# Substitutions in a nanobody against glutamate racemase

Target, glutamate racemase from Clostridium: MSIIEATCDEVKRRNISKVGLLETIFTMNGEFFKKPFTKNHIEVITPTDEEREFVNQKISQELELGIVKEETLLAFLKIIQRMKVENGIQAIILGCTEFPLLVKGVKTPVDCLDTMQIHIETLVNMIIDN

Starting nanobody, numbered sequentially rather than by an antibody scheme: QVQLQESGGGLVQPGGSLRLSCTASESLSRISYMGWYRQISGKERELVARIWIRLGIIDYSDSVKGRFTITRDNTKNTVYLQMNSLKRGDTAVYYCNARVKRRGQYYDIWGQGTQVTVSS

The two are predicted to dock like this:
């Protein structure tokens, strides 16, 4: 089971029909991540063009280098809030493995779905239920 | 095509202040981000400060954080770089930069450069 499929299954389990996505610009602009969700009638919302460029640059320039800055956190929270209010997202998918470090201990406008943690929990549950 | 008109710069003593300005030929609402890079002699061009126009987010390089402030005036389509507590190491050519979207693609537009010299 892929990390994308595990994430889609978790979104389905939570009865979420609109989910936001923060990832690299390649992933946010591509169809491969969204395809399992679309197949299951779940809308994947990405940020605006400018917001996607900002997120992509912060992933490469800060998060992938292990750099965690408060101003970057605040900017991401502002983007997530806008997506909640304007797009009606019910949760936000954080696809970069360093995102959990950024939001650790922080109250977010909607639940954050950590793709790596979901994948691990799914694999563990498959072992236990077997 | 967006054009950038730079002004400011010059010679100043260490500890002094200068203000750079950069005026875009179009509304700032059509610009993704705007700011300055600098080229210190013998080095590659580096980011100094940048404001993401629609987001209102500001990036500063670590070397200028706390000393330089970027601001904007939407009515004049202008951004300003207030440079305080200038050091000899701030001597460089400062280039205004804007990132614009045209026909679905992003482009960087650059000014001609403004010399800032910090010397006694």
């Amino acid at each position: 089971m892929s990390i994308i499929e595990a994430t889609c299954d978790e979104v389905k389990r939570r009865n979420i029909s609109k989910v936001g996505l923060l990832e690299t610009i390649f992933t946010m602009n591509g169809e491969f991540f969204k395809k399992p969700f679309t197949k299951n009638h779940i809308e994947v919302i990405t940020p605006t063009d400018e917001e996607r460029e900002f997120v992509n640059q912060k992933i490469s320039q800060e998060l992938e280098l292990g750099i965690v800055k408060e101003e970057t956190l605040l900017a991401f929270l502002k983007i997530i809030q806008r997506m909640k209010v304007e797009n009606g997202i019910q949760a936000i998918i954080l696809g970069c493995t360093e995102f959990p470090l950024l939001v650790k201990g922080v109250k977010t406008p909607v639940d954050c779905l950590d793709t790596m943690q979901i994948h691990i929990e799914t694999l563990v549950n498959m072992i236990i239920d077997n | 095509q967006v054009q950038l008109q730079e002004s400011g710069g010059g010679l100043v003593q260490p500890g002094g202040s200068l203000r750079l300005s950069c005026t875009a030929s179009e509304s700032l609402s059509r610009i993704s981000y705007m700011g300055w890079y600098r080229q210190i002699s013998g080095k590659e061009r580096e980011l100094v400060a940048r404001i993401w126009i629609r987001l209102g987010i500001i990036d500063y390089s670590d070397s200028v954080k706390g000393r330089f402030t970027i601001t904007r005036d939407n009515t004049k389509n202008t951004v300003y770089l207030q440079m305080n507590s200038l050091k000899r190491g701030d001597t460089a050519v400062y280039y205004c930069n804007a990132r614009v979207k045209r026909r679905g693609q992003y482009y960087d537009i650059w000014g001609q450069g403004t010399q800032v010299t910090v010397s006694s």

Nothing was measured in a laboratory; every structure and outcome below is a computed prediction.

## Trial 1

With S32G and R99F, the binder's affinity was predicted to fall sharply. In CDR1, S32 had only grazed target E50, whereas R99 in CDR3 had formed a salt bridge with target E53. The variant could not be placed reliably. Losing the bridge plausibly hurt, but the two effects were not separated.

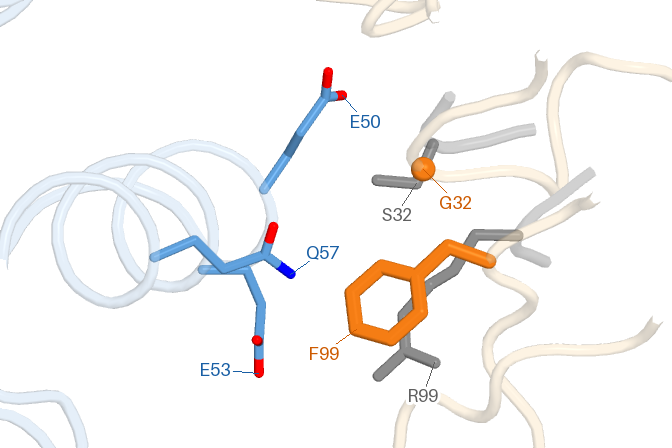
S32G and R99F near target E50, E53 and Q57, with old side chains gray, new ones orange and target residues blue. The close-ups each come from a single predicted structure, whose polar contacts are dashed; a bond that most other predictions lack is treated as absent in the text.

## Trial 2

The Y33R variant looked, in prediction, like a worse binder than the current lead, still the starting design. This CDR1 tyrosine had lightly touched target Q57. With arginine, the binding geometry was uncertain, and that faint contact did little to explain why.

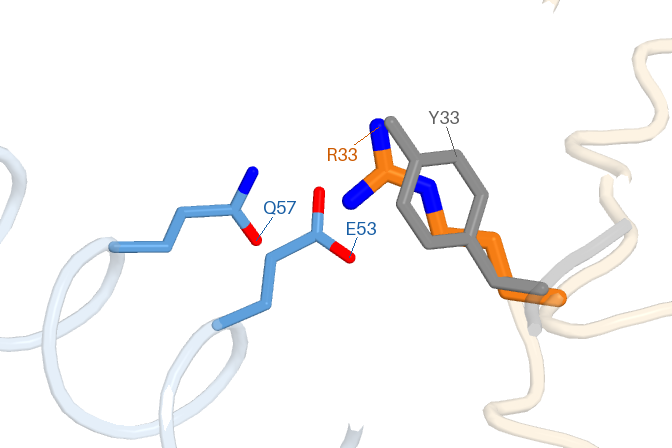
Y33R beside target E53 and Q57.

## Trial 3

For W52Y, the computed consequence was weaker binding. The CDR2 tryptophan had rested against target E53, F54 and Q57, and tyrosine gave no dependable pose. Its smaller, more polar ring may have covered that helical surface less well.

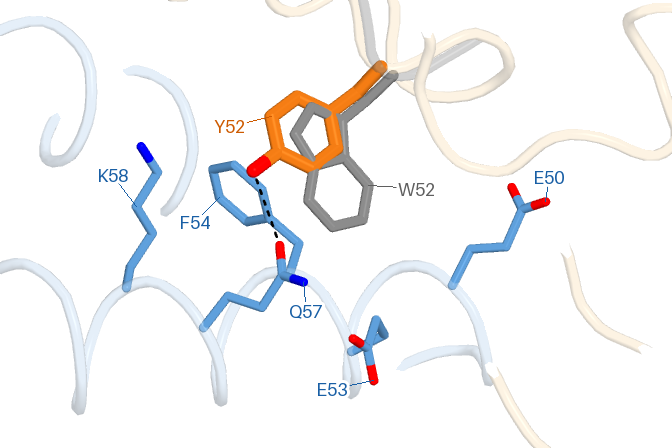
W52Y with target E50, E53, F54, Q57 and K58.

## Trial 4

The predicted binding call for I57N was a gain. In CDR2, isoleucine had contacted target F54 and A75, while asparagine kept only F54. Binder L55 gained a backbone hydrogen bond to target E50 and packing against target I79, although framework K65 lost its salt bridge to target E71. The loop may have settled more favorably around L55. This variant became the current lead.

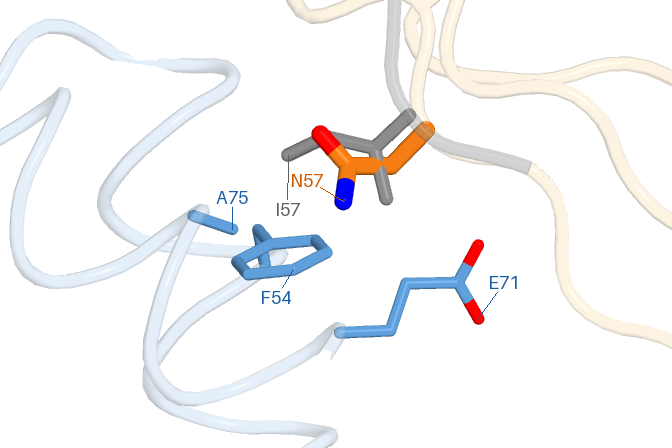
I57N near target F54, E71 and A75.

## Trial 5

As a result of L55Q and I58F, both in CDR2, much predicted affinity was lost. Binder L55 had nestled among target E50, E51, F54 and I79, while binder I58 had scarcely reached target E71. No reliable pose emerged. Polar glutamine may have suited the partly hydrophobic site poorly, though either substitution could have been responsible.

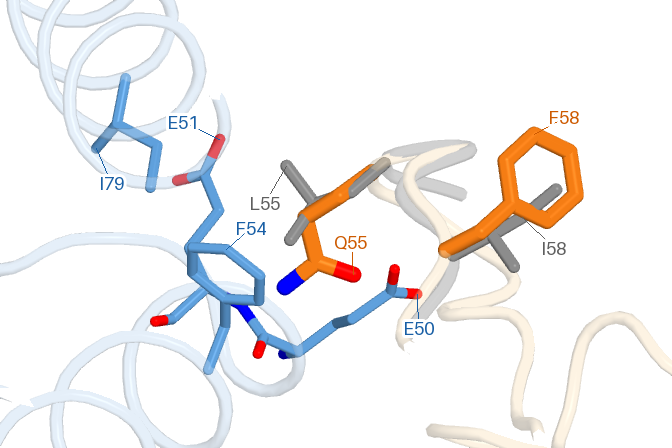
L55Q and I58F laid onto the earlier design's pose, with target E50, E51, F54 and I79.

## Trial 6

The binder was changed by L55Y, and severe impairment of modelled binding followed. Leucine's fit against target E50, E51, F54 and I79 gave way to an uncertain placement. A rigid ring tipped with a hydroxyl was probably too bulky or too polar for that space.

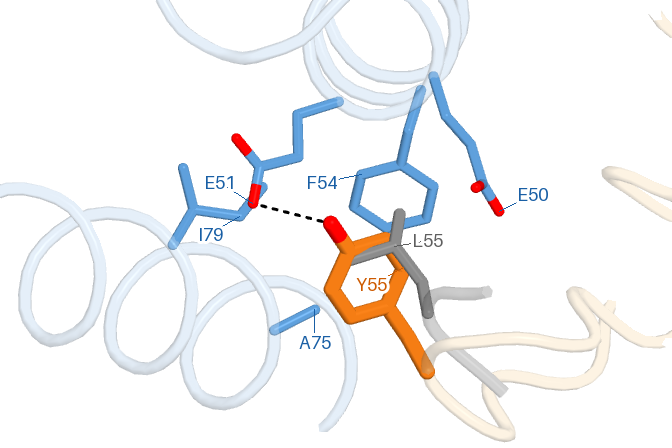
L55Y among target E50, E51, F54, A75 and I79.

## Trial 7

Carrying D59T, the binder was expected to lose much of its affinity. The CDR2 aspartate had formed a salt bridge with target K58, despite lying near the like charge of target E62. Neutral threonine left the complex poorly defined, suggesting that the attraction had outweighed the repulsion.

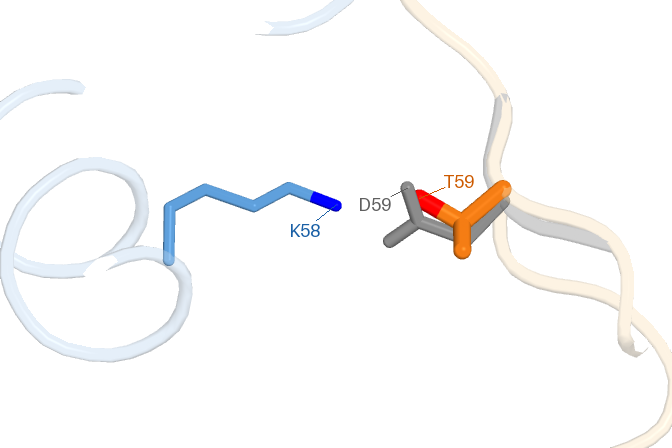
D59T laid onto the earlier design's pose beside target K58.

## Trial 8

The R99G variant was modelled as a worse binder than the current lead. Glycine gave up the salt bridge to target E53 and made no consistent contact. Binder L55 and K101 also lost packing against target I79 and D49, respectively. The bridge from binder K65 to target E71 returned, apparently without compensating.

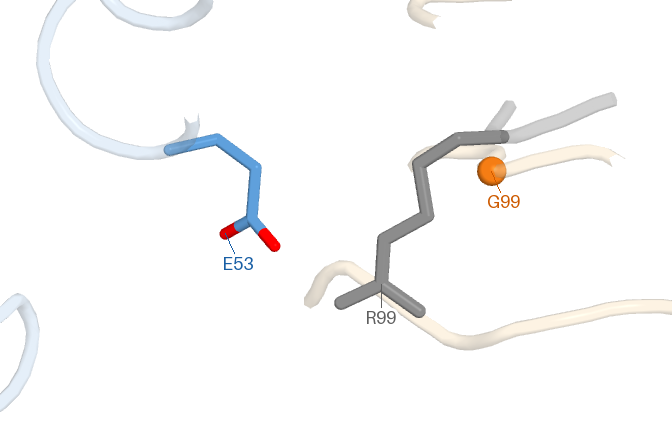
R99G opposite target E53.

## Trial 9

For S32K with R50N, the predicted consequence was far weaker binding. In the current lead, S32 hydrogen-bonded to target E53, and R50 in CDR2 brushed target Q57 and Q61. Lysine might have seemed a good match for the nearby acidic residues, but the variant had no trustworthy pose from which to apportion the loss.

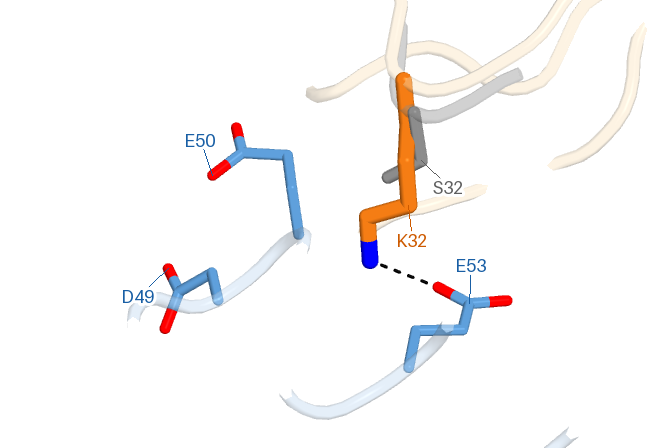
S32K near target D49, E50 and E53.

## Trial 10

The computed call for L55F was a loss of binding. Phenylalanine kept target E51, F54 and I79 and reached A75, but surrendered leucine's packing and backbone hydrogen bond to target E50. Binder R54 also lost its backbone bond to E50, and binder Y33 its hydrogen bond to target Q57, while binder Y106 gained one to the E50 backbone. The larger ring may have displaced the loop.

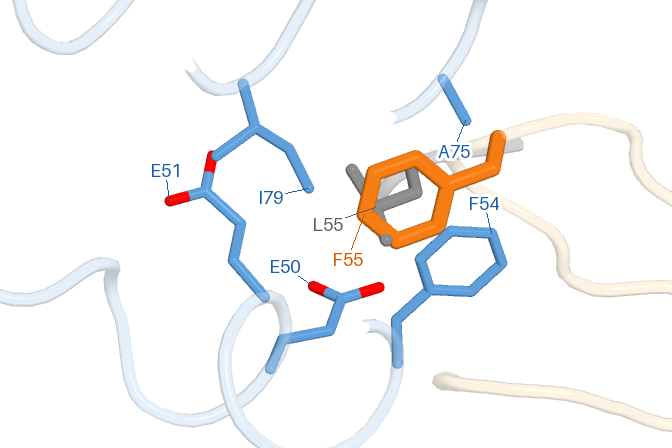
L55F among target E50, E51, F54, A75 and I79.

## Trial 11

As a result of R54L, predicted affinity declined. At this CDR2 position, leucine preserved the packing and backbone hydrogen bond to target E50 but could not form arginine's salt bridge. The missing charge was therefore the likeliest cause.

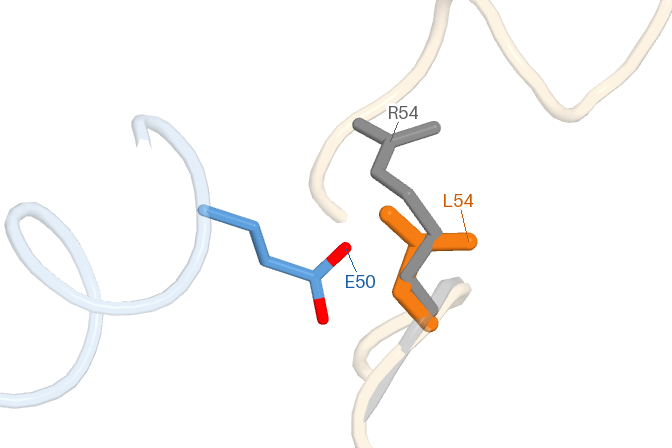
R54L beside target E50.

## Trial 12

The binder received R50S, and its computed binding was greatly impaired. Arginine had made only glancing contact with target Q57 and Q61, yet the serine variant could not be positioned with confidence. Those contacts did not explain so large an effect.

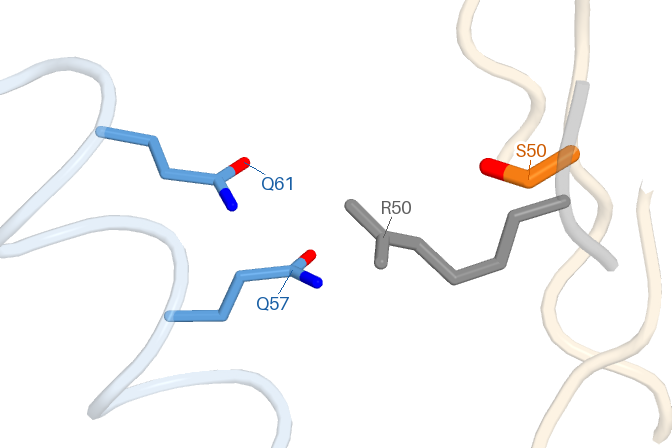
R50S near target Q57 and Q61.

## Trial 13

With N57T, the binder's affinity was predicted to fall. Threonine still lay against target F54, but binder L55 lost packing with target E50 and E51, and binder R50 approached the like charge of target K58. Threonine and the original isoleucine both branch next to the backbone, which may have suited this loop less well than asparagine's shape.

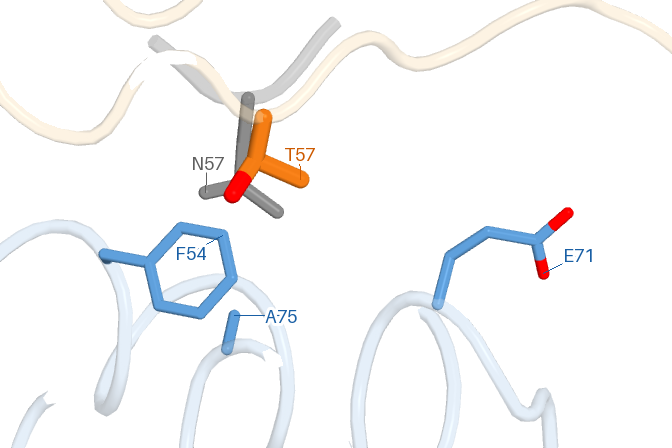
N57T near target F54, E71 and A75.

## Trial 14

The R50L variant looked, by computation, like a far worse binder than the current lead. Arginine's faint contacts with target Q57 and Q61 disappeared, and binder L55 lost packing against target E51 and I79. Since both serine and leucine fared badly, arginine may have supported CDR2 indirectly.

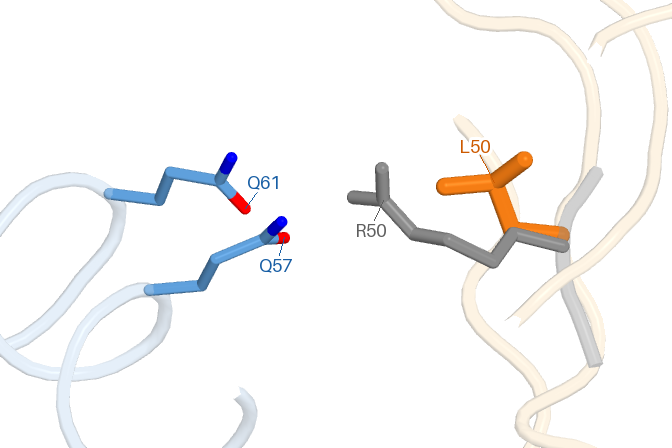
R50L near target Q57 and Q61.

## Trial 15

For S32Y with Y33Q, the modelled consequence was poorer binding. Binder position 32 traded a hydrogen bond to target E53 for packing against target E50. Position 33 exchanged its hydrogen bond to target Q57 for a slight touch on target E53, and binder L55 lost packing with target E51. The lost hydrogen bonds may have mattered, but neither substitution was tested alone.

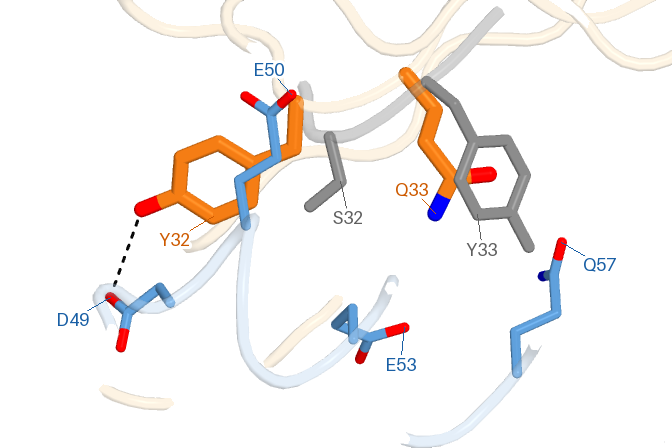
S32Y and Y33Q with target D49, E50, E53 and Q57.

## Trial 16

The predicted binding call for R30K with I31T was a gain. Before and after, CDR1 position 30 made no lasting target contact and position 31 only skimmed target E50. Binder Y33 even lost its hydrogen bond to target Q57, so the contacts did not explain the improvement. Both substitutions joined I57N in the current lead, their separate contributions unknown.

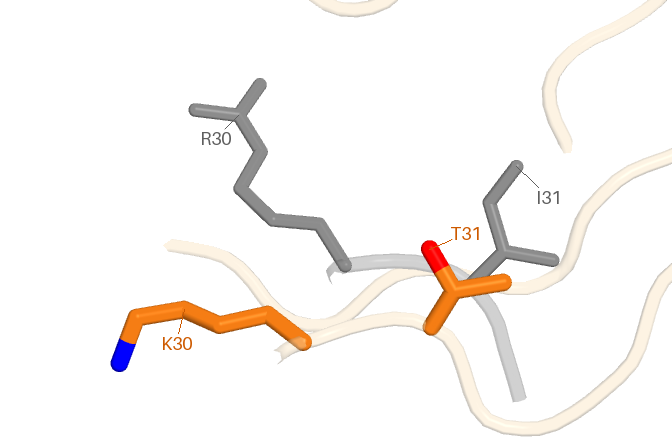
R30K and I31T, with no target residue close enough to be drawn.

## Trial 17

As a result of R54K and L55I, computed affinity dropped steeply. Both positions kept their backbone hydrogen bonds to target E50, but lysine did not reproduce the salt bridge and isoleucine missed target I79. Binder S32 and Y106 lost packing against target E50 and D49, respectively, while binder R50 gained a hydrogen bond to target Q57. Conserving charge and hydrophobicity was apparently insufficient when shapes changed.

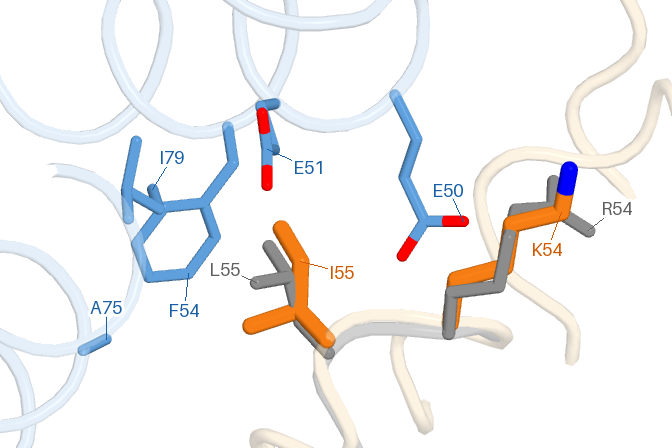
R54K and L55I with target E50, E51, F54, A75 and I79.

## Trial 18

The binder was changed by Y106W, and predicted binding was impaired. The CDR3 tyrosine had lain against target I25, D49 and E53 and hydrogen-bonded to the D49 backbone. Tryptophan lost that bond and the I25 contact, which probably outweighed a new hydrogen bond from binder R50 to target Q57.

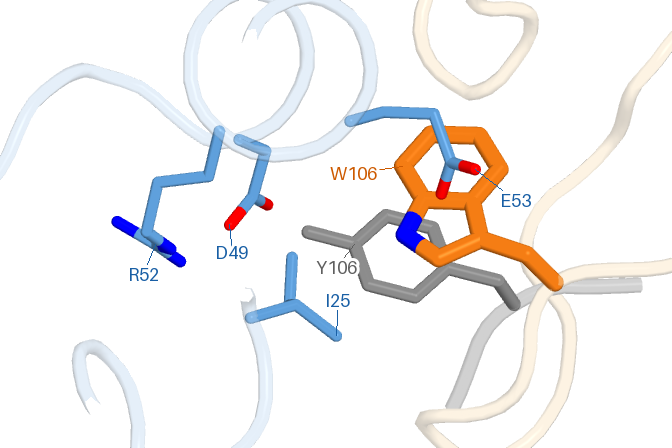
Y106W with target I25, D49, R52 and E53.

## What this target wants from a binder

The best design carried R30K, I31T and I57N. It was predicted to bind far better than the starting nanobody, with moderate confidence in its modelled interface.

Final sequence: QVQLQESGGGLVQPGGSLRLSCTASESLSKTSYMGWYRQISGKERELVARIWIRLGNIDYSDSVKGRFTITRDNTKNTVYLQMNSLKRGDTAVYYCNARVKRRGQYYDIWGQGTQVTVSS

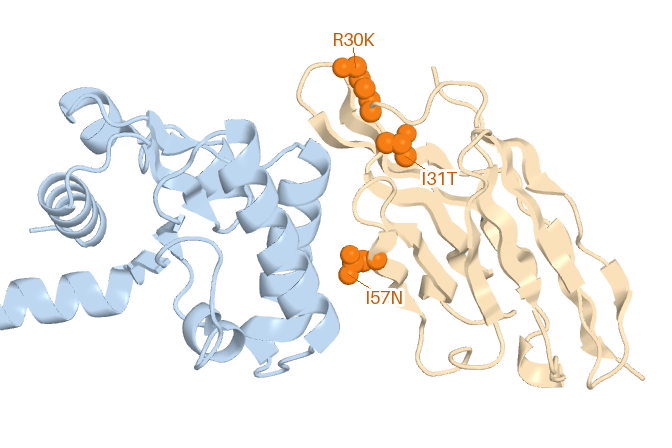
The final complex, with the target pale blue, the binder pale orange and side chains that differ from the start as orange spheres.

The predictions favored a closely fitted CDR2 around target F54. That meant tryptophan's broad ring at binder position 52, leucine at 55 reaching target I79, and asparagine at 57, with the backbone of positions 53 to 55 hydrogen-bonded to target E50.

Around this core they favored complementary charges: binder R54 with target E50, binder R99 with target E53, and binder D59 with target K58. Binder K101 also paired with target D49 but was never varied. The preferred design kept the hydroxyl-bearing S32 and Y106, which hydrogen-bonded to target E53 and the D49 backbone, respectively.

The predictions disfavored removing the charges at binder positions 54, 59 and 99, placing aromatic rings at 55, or exchanging tyrosine and tryptophan at 52 or 106. They also favored keeping binder R50 and Y33, so sparse contact with the target did not make a residue safe to replace.